The target is an HPt domain-containing protein from Bacteroidota.

Target sequence: MEHYKHINVELLNEVVDGSKELIRDLAEMFFNQAPIFSLQLDELNSKKDFVALGKLAHKIKGSVSTLGMDKIASKMKELETIAKQGLDQEKYPELIQYFKTTSKDAMVELNDLLKRL

Starting nanobody, numbered sequentially: QVQLVESGGSLVQPGGSLRLSCAASGRTSSLLAMGWFRQAPGKEREFVAAILLKSGYTNYADSAKGRFTLSRDNTKNTVYLQMNSLKPDDTAVYYCAAADVYSLRPDAEDFDYWGQGTQVTVSS

All structures and effects described here are computed predictions, untested by experiment.

## Step 1

The binder's Asp110, in CDR3, hydrogen-bonds to target His58. What does Asp110Tyr do?

The swap is predicted to be neutral, and the starting design remains the reference. Tyrosine lies against target His58, Lys59 and Gly62 and bonds to the Gly62 backbone, perhaps offsetting the lost bond.

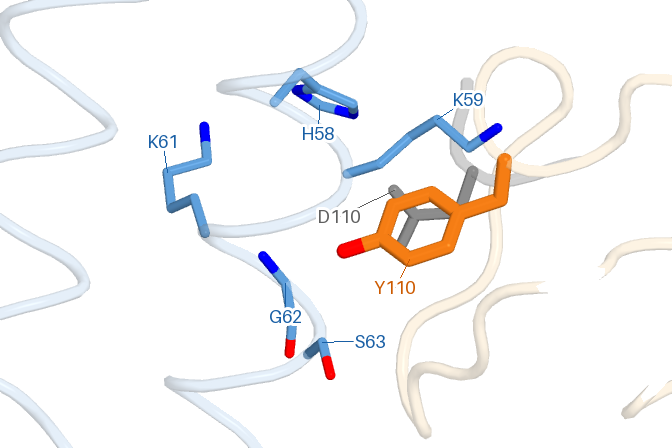
Asp110Tyr, old side chain gray and new orange, with target His58, Lys59 and Gly62 in blue. Only one of the repeated predictions is pictured each time, with dashes for its possible hydrogen bonds; the description keeps to bonds found in a majority of the models.

## Step 2

In CDR3, Tyr102 grazes target Leu26 and Ser63, while Leu104 grazes Leu22. How does Tyr102Phe + Leu104Val fare?

It is predicted to bind much more tightly and becomes the reference. Phe102 nestles among target Leu26, Met29, Phe30, Ser63, Thr66 and Leu67, Val104 meets Val15 and Thr66, and their backbones bond to Ser63 and Thr66, respectively. Shedding the hydroxyl may suit this largely nonpolar pocket, though neither swap is isolated.

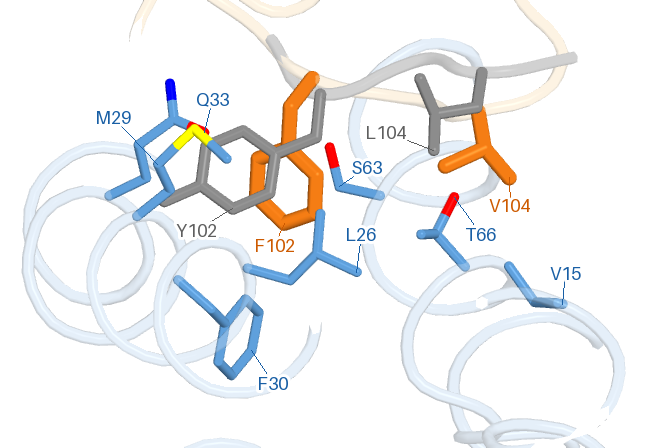
Tyr102Phe + Leu104Val with target Val15, Leu26, Phe30 and Thr66.

## Step 3

Leu32 in CDR1 touches target Met29 and Gln33; in CDR3, Ser103 touches target Gly62 and Asp107 bonds to His58. What follows from Leu32Lys + Ser103Asn + Asp107Ser?

A weaker binder is expected. Asn103 keeps its contact, but Lys32 loses Gln33, Ser107 loses the His58 bond, and binder Phe102 gives up much of its pocket. These losses seem to outweigh gains elsewhere.

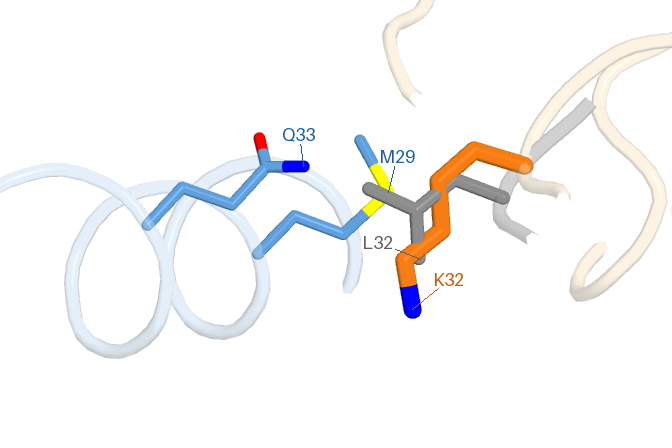
Leu32Lys with target Met29 and Gln33.

## Step 4

Binder Ser103 rests against target Gly62. What happens with Ser103Arg?

It is predicted to be strongly deleterious. No reliable binding arrangement emerges; arginine may be too bulky so close to the target helix.

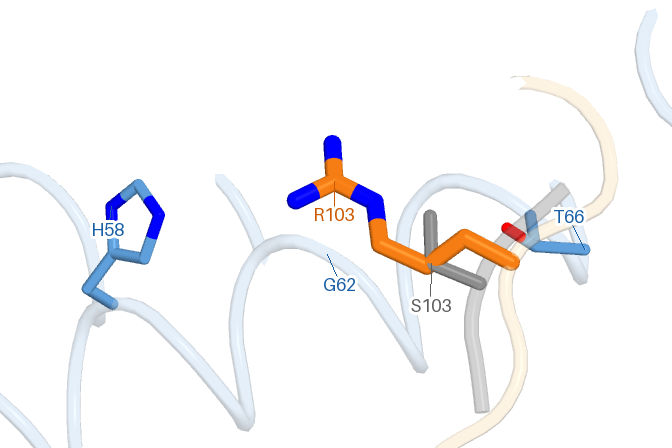
Ser103Arg with target His58, Gly62 and Thr66.

## Step 5

In CDR3, Val101 touches target Phe37 and Lys59, Val104 touches Val15 and Thr66, and Glu109 salt-bridges to Lys84. What about Val101Phe + Val104Ile + Glu109Gln?

Binding is predicted to be much weaker. Phe101 loses Phe37, Ile104 makes no lasting contact, and Gln109 lacks the salt bridge. Both added bulk and lost charge could contribute.

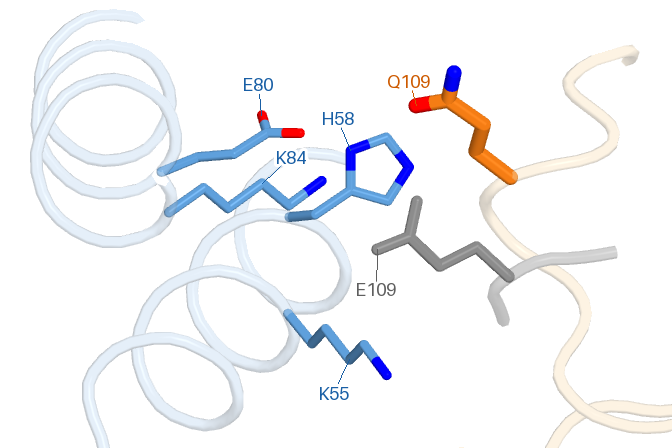
Glu109Gln with target Lys55, His58, Glu80 and Lys84.

## Step 6

Tyr57 in CDR2 touches target Leu22, Phe102 fills the nonpolar pocket, and Asp110 now only brushes target His58 and Lys59. How does Tyr57Gln + Phe102Leu + Asp110Glu compare?

It is predicted to destabilize the complex greatly, leaving the binder's placement uncertain. Removing two aromatic rings from the interface is a plausible cause.

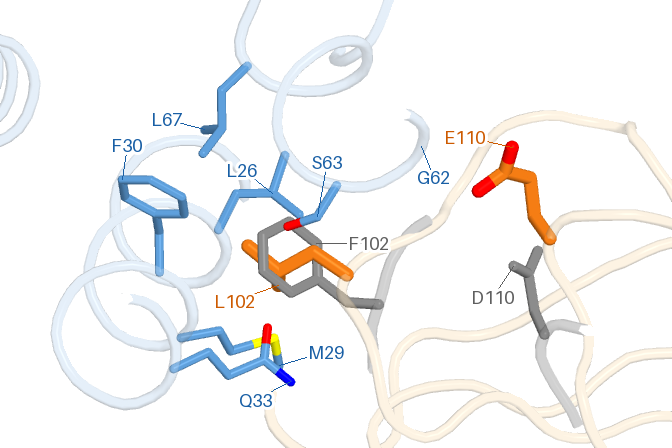
Phe102Leu + Asp110Glu with target Leu26, Met29, Phe30 and Gly62.

## Step 7

Binder Glu109 lies against target Lys55 and His58, near Glu80, and pairs with Lys84. What does Glu109Ser do alone?

Much weaker binding is predicted. Serine scarcely reaches His58, suggesting that glutamate's reach and salt bridge outweigh any repulsion from Glu80.

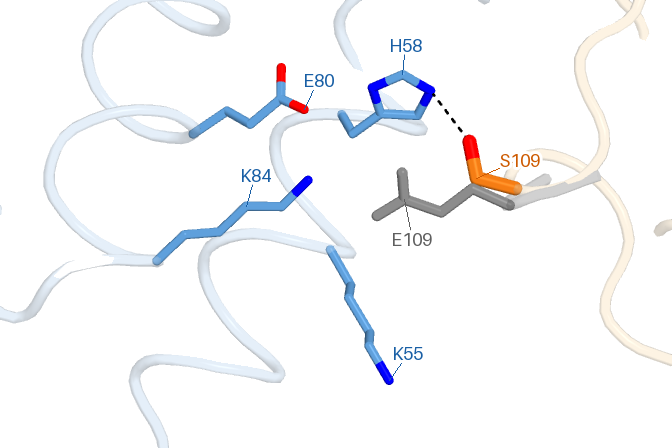
Glu109Ser with target Lys55, His58, Glu80 and Lys84.

## Step 8

Binder Tyr57 leans on target Leu22. How does Tyr57Arg fare?

A far weaker binder is expected. Its contacts cannot be assigned, but a charged side chain probably suits this nonpolar patch poorly.

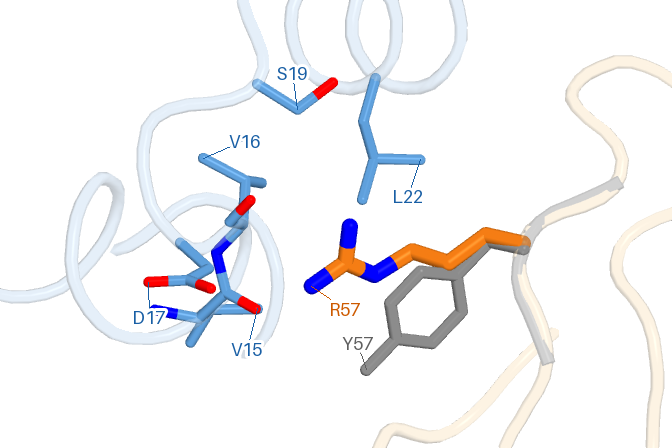
Tyr57Arg, overlaid on the reference pose, with target Val15, Val16 and Leu22.

## Step 9

Binder Phe102 occupies the pocket, Asp107 bonds to target His58, and Asp110 skims His58 and Lys59. What comes of Phe102Leu + Asp107His + Asp110Glu?

The combination is predicted to be highly deleterious, with no dependable docking. It shares two swaps with step 6, which casts suspicion on them without isolating either.

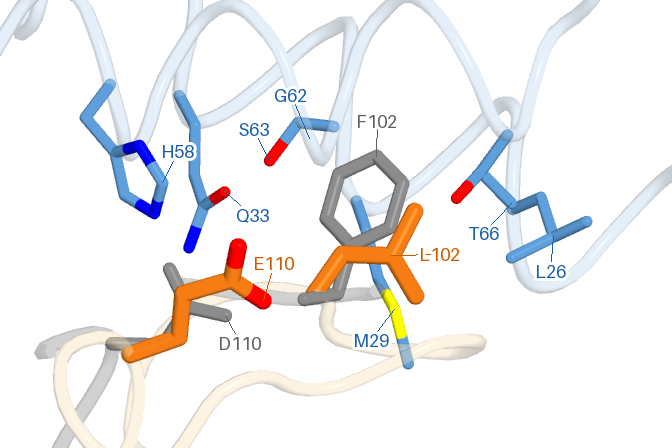
Phe102Leu + Asp110Glu with target Leu26, Met29, His58 and Ser63.

## Step 10

Binder Lys54, Glu109 and Asp112 form salt bridges with target Glu28, Lys84 and Lys59, respectively. What is the effect of Lys54Gly + Glu109Ser + Asp112Gln?

It is predicted to destabilize the complex severely, and no clear pose is found. Lost charge pairing is a likely reason, although Glu109Ser was already very costly alone.

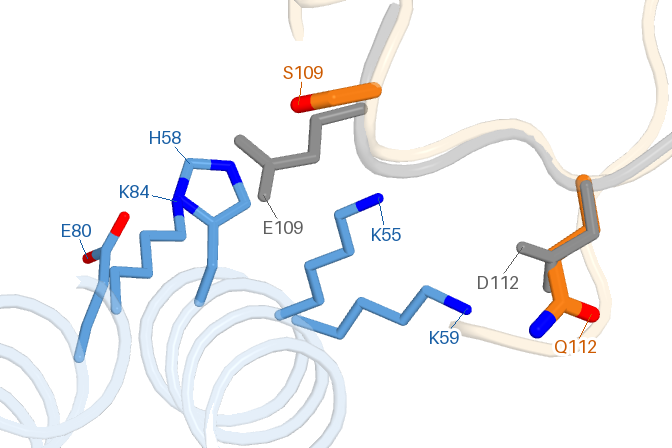
Glu109Ser + Asp112Gln, overlaid on the reference pose, with target His58, Lys59 and Lys84.

## Step 11

In CDR2, Lys54 and Ser55 touch target Asp25, with Lys54 also pairing with Glu28. Binder Val101 meets target Phe37 and Lys59. What does Lys54Arg + Ser55Ile + Val101Thr do?

It is predicted to bind more tightly and becomes the reference. Arg54 bridges both Asp25 and Glu28 and touches target Met29, Ile55 reaches target Leu22, and Thr101 keeps valine's partners. Binder Phe102 adds a backbone bond to Ser63 but loses Leu67, while Tyr57 moves from Leu22 to Val15. Arginine's broad charged group plausibly suits the paired acids.

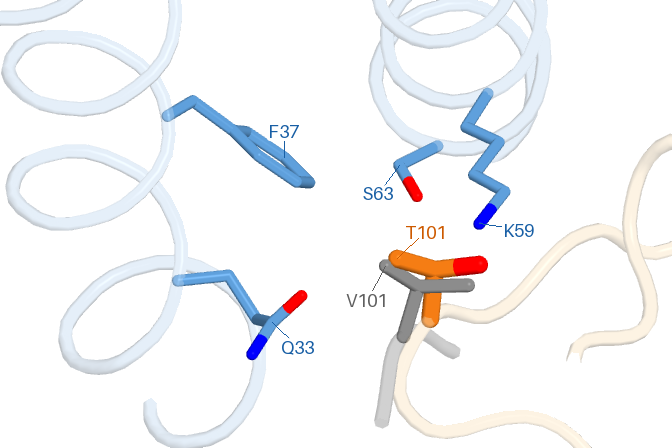
Val101Thr with target Gln33, Phe37, Lys59 and Ser63.

## Step 12

Binder Tyr57 touches target Val15, Phe102 sits in the pocket, and Glu109 pairs with target Lys84. How does Tyr57His + Phe102Tyr + Glu109Ser compare?

It is predicted to bind far more weakly. The binder shifts, Tyr102 loses target Phe30 and the Ser63 bonds, and the Lys84 bridge disappears. New hydrogen bonds from all three swapped residues apparently cannot compensate.

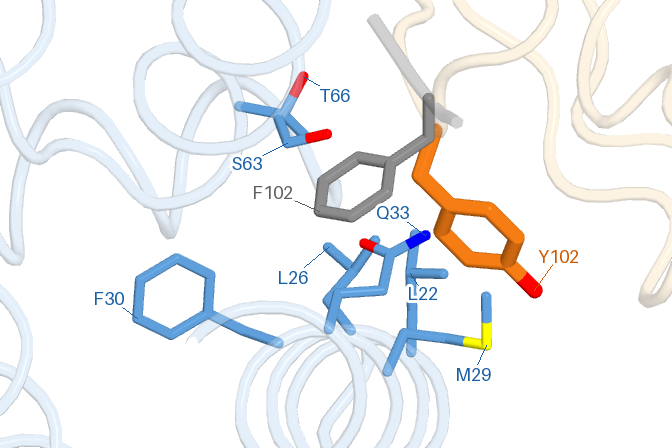
Phe102Tyr with target Leu26, Met29, Phe30 and Thr66.

## Step 13

Binder Ile55 contacts target Leu22, and Phe102 contacts the pocket around target Phe30. What follows from Ile55Phe + Phe102Ser?

The pair is predicted to be strongly deleterious, with no trustworthy placement. Serine probably leaves the pocket unfilled; the part played by Phe55 is unknown.

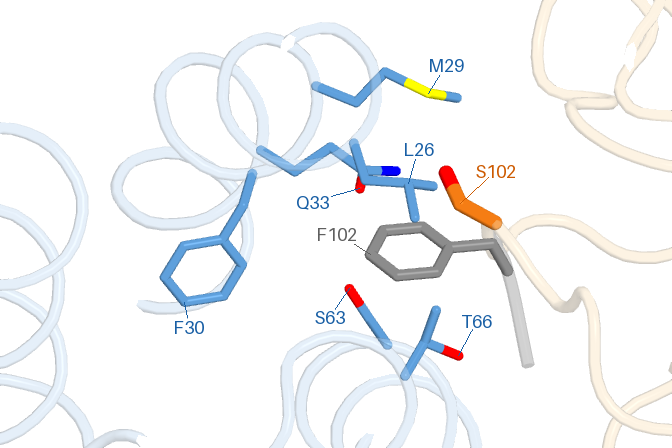
Phe102Ser with target Leu26, Met29, Phe30 and Ser63.

## Step 14

Binder Thr101 touches target Phe37 and Lys59. What happens on reverting it with Thr101Val?

Weaker binding is predicted, so threonine itself contributes in this reference. Valine touches the same residues, and the contacts do not explain the difference.

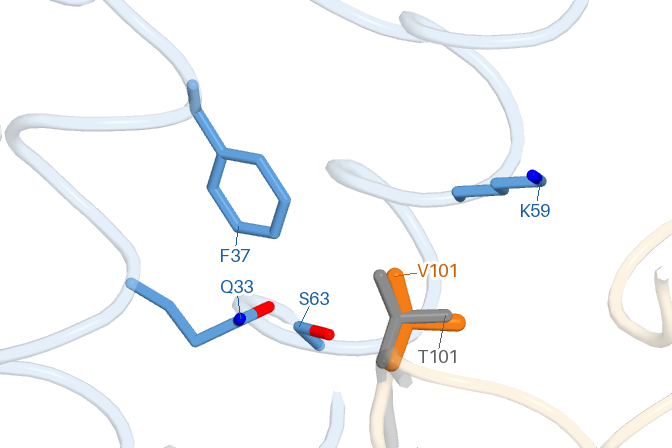
Thr101Val with target Gln33, Phe37, Lys59 and Ser63.

## Step 15

Binder Tyr57 rests on target Val15. What does Tyr57Trp do?

It is expected to give a weaker binder. Tryptophan lies on target Leu22 instead, and binder Arg54 loses its salt bridges and Met29 contact. The larger ring may displace CDR2.

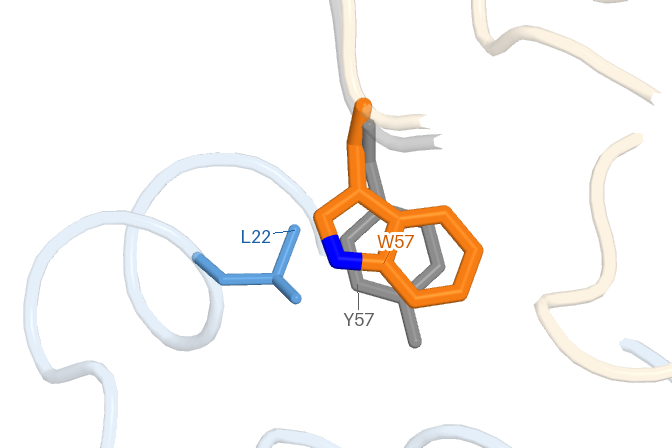
Tyr57Trp with target Leu22, the old binder overlaid on the new pose.

## Step 16

Binder Thr101 meets target Phe37 and Lys59, Phe102 holds the pocket, and Glu109 pairs with target Lys84. How does Thr101Tyr + Phe102His + Glu109Trp fare?

Far weaker binding is predicted, without a settled pose. Crowding, a more polar ring in the pocket and lost charge are all possible causes.

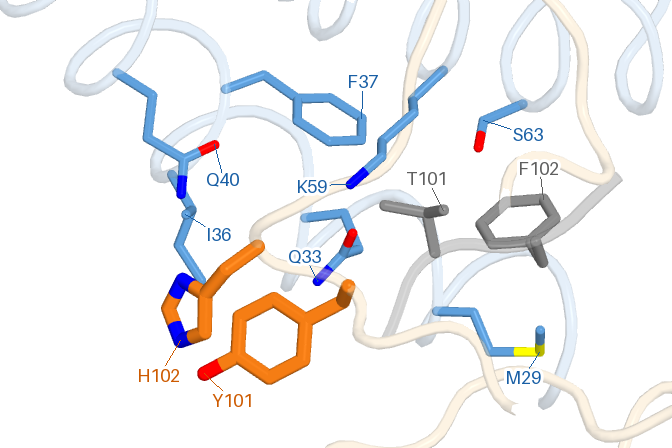
Thr101Tyr + Phe102His, overlaid on the reference pose, with target Met29, Gln33, Phe37 and Lys59.

## Step 17

Binder Val104 touches target Val15 and Thr66, its backbone bonding to Thr66. What is the effect of Val104Tyr?

The swap is predicted to be beneficial and joins the reference. Tyrosine keeps those contacts and adds target Leu11 and Ser65, while binder Phe102 regains Leu67. The ring seems to cover surface beyond valine's reach.

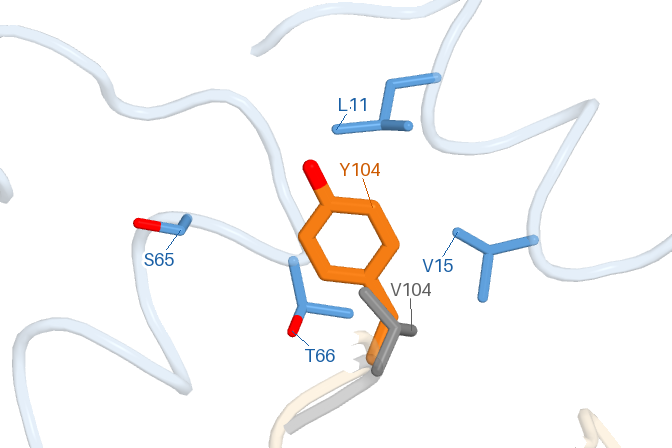
Val104Tyr with target Leu11, Val15, Ser65 and Thr66.

## Step 18

Binder Asp110 makes only glancing contact with target His58 and Lys59. What does Asp110Asn do?

It is predicted to destabilize the complex greatly. Asparagine's contacts are just as slight, but binder Phe102 loses a backbone bond to Ser63, Tyr104 loses Leu11, and Tyr57 slides from Val15 to Leu22. The cause is unclear, since uncharged tyrosine was tolerated here in the starting design.

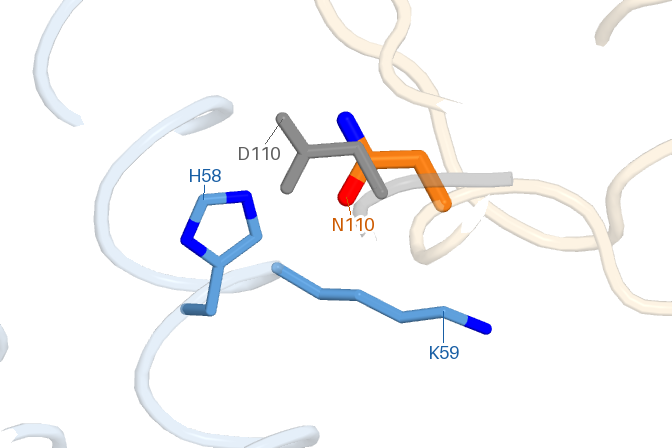
Asp110Asn with target His58 and Lys59.

## What the predictions favor

The best design comes from step 17 and is predicted to bind much more tightly than the start. It carries Lys54Arg + Ser55Ile + Val101Thr + Tyr102Phe + Leu104Tyr.

Final sequence: QVQLVESGGSLVQPGGSLRLSCAASGRTSSLLAMGWFRQAPGKEREFVAAILLRIGYTNYADSAKGRFTLSRDNTKNTVYLQMNSLKPDDTAVYYCAAADTFSYRPDAEDFDYWGQGTQVTVSS

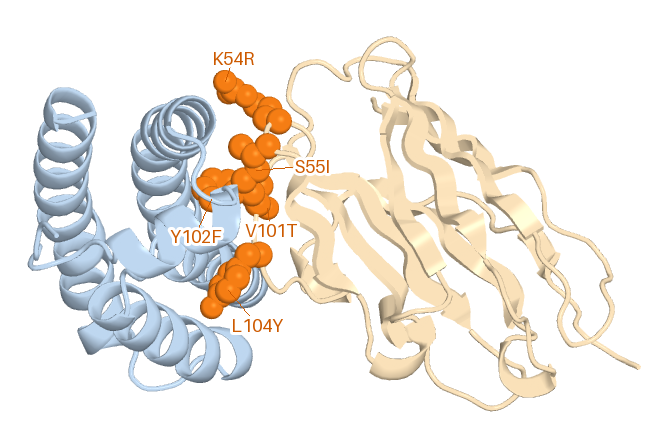
The final complex, target pale blue and binder pale orange, with side chains that differ from the start as orange spheres.

The predictions favor an interface centered on CDR3: phenylalanine at 102 for the target's nonpolar pocket, threonine at 101, and tyrosine at 104 extending toward target Leu11, supported by backbone bonds to target Ser63 and Thr66. In CDR2, Ile55 and Tyr57 cover the nonpolar target residues Leu22 and Val15.

Around this core they favor complementary polar partners: binder Arg54 with target Asp25 and Glu28, Glu109 with Lys84, Asp112 with Lys59, and Asp107 with His58.

Single swaps argue against arginine in place of the small Ser103, arginine or tryptophan at 57, valine at 101, serine at 109 and asparagine at 110. Replacing Phe102 also looks unfavorable, though that evidence comes entirely from combined swaps.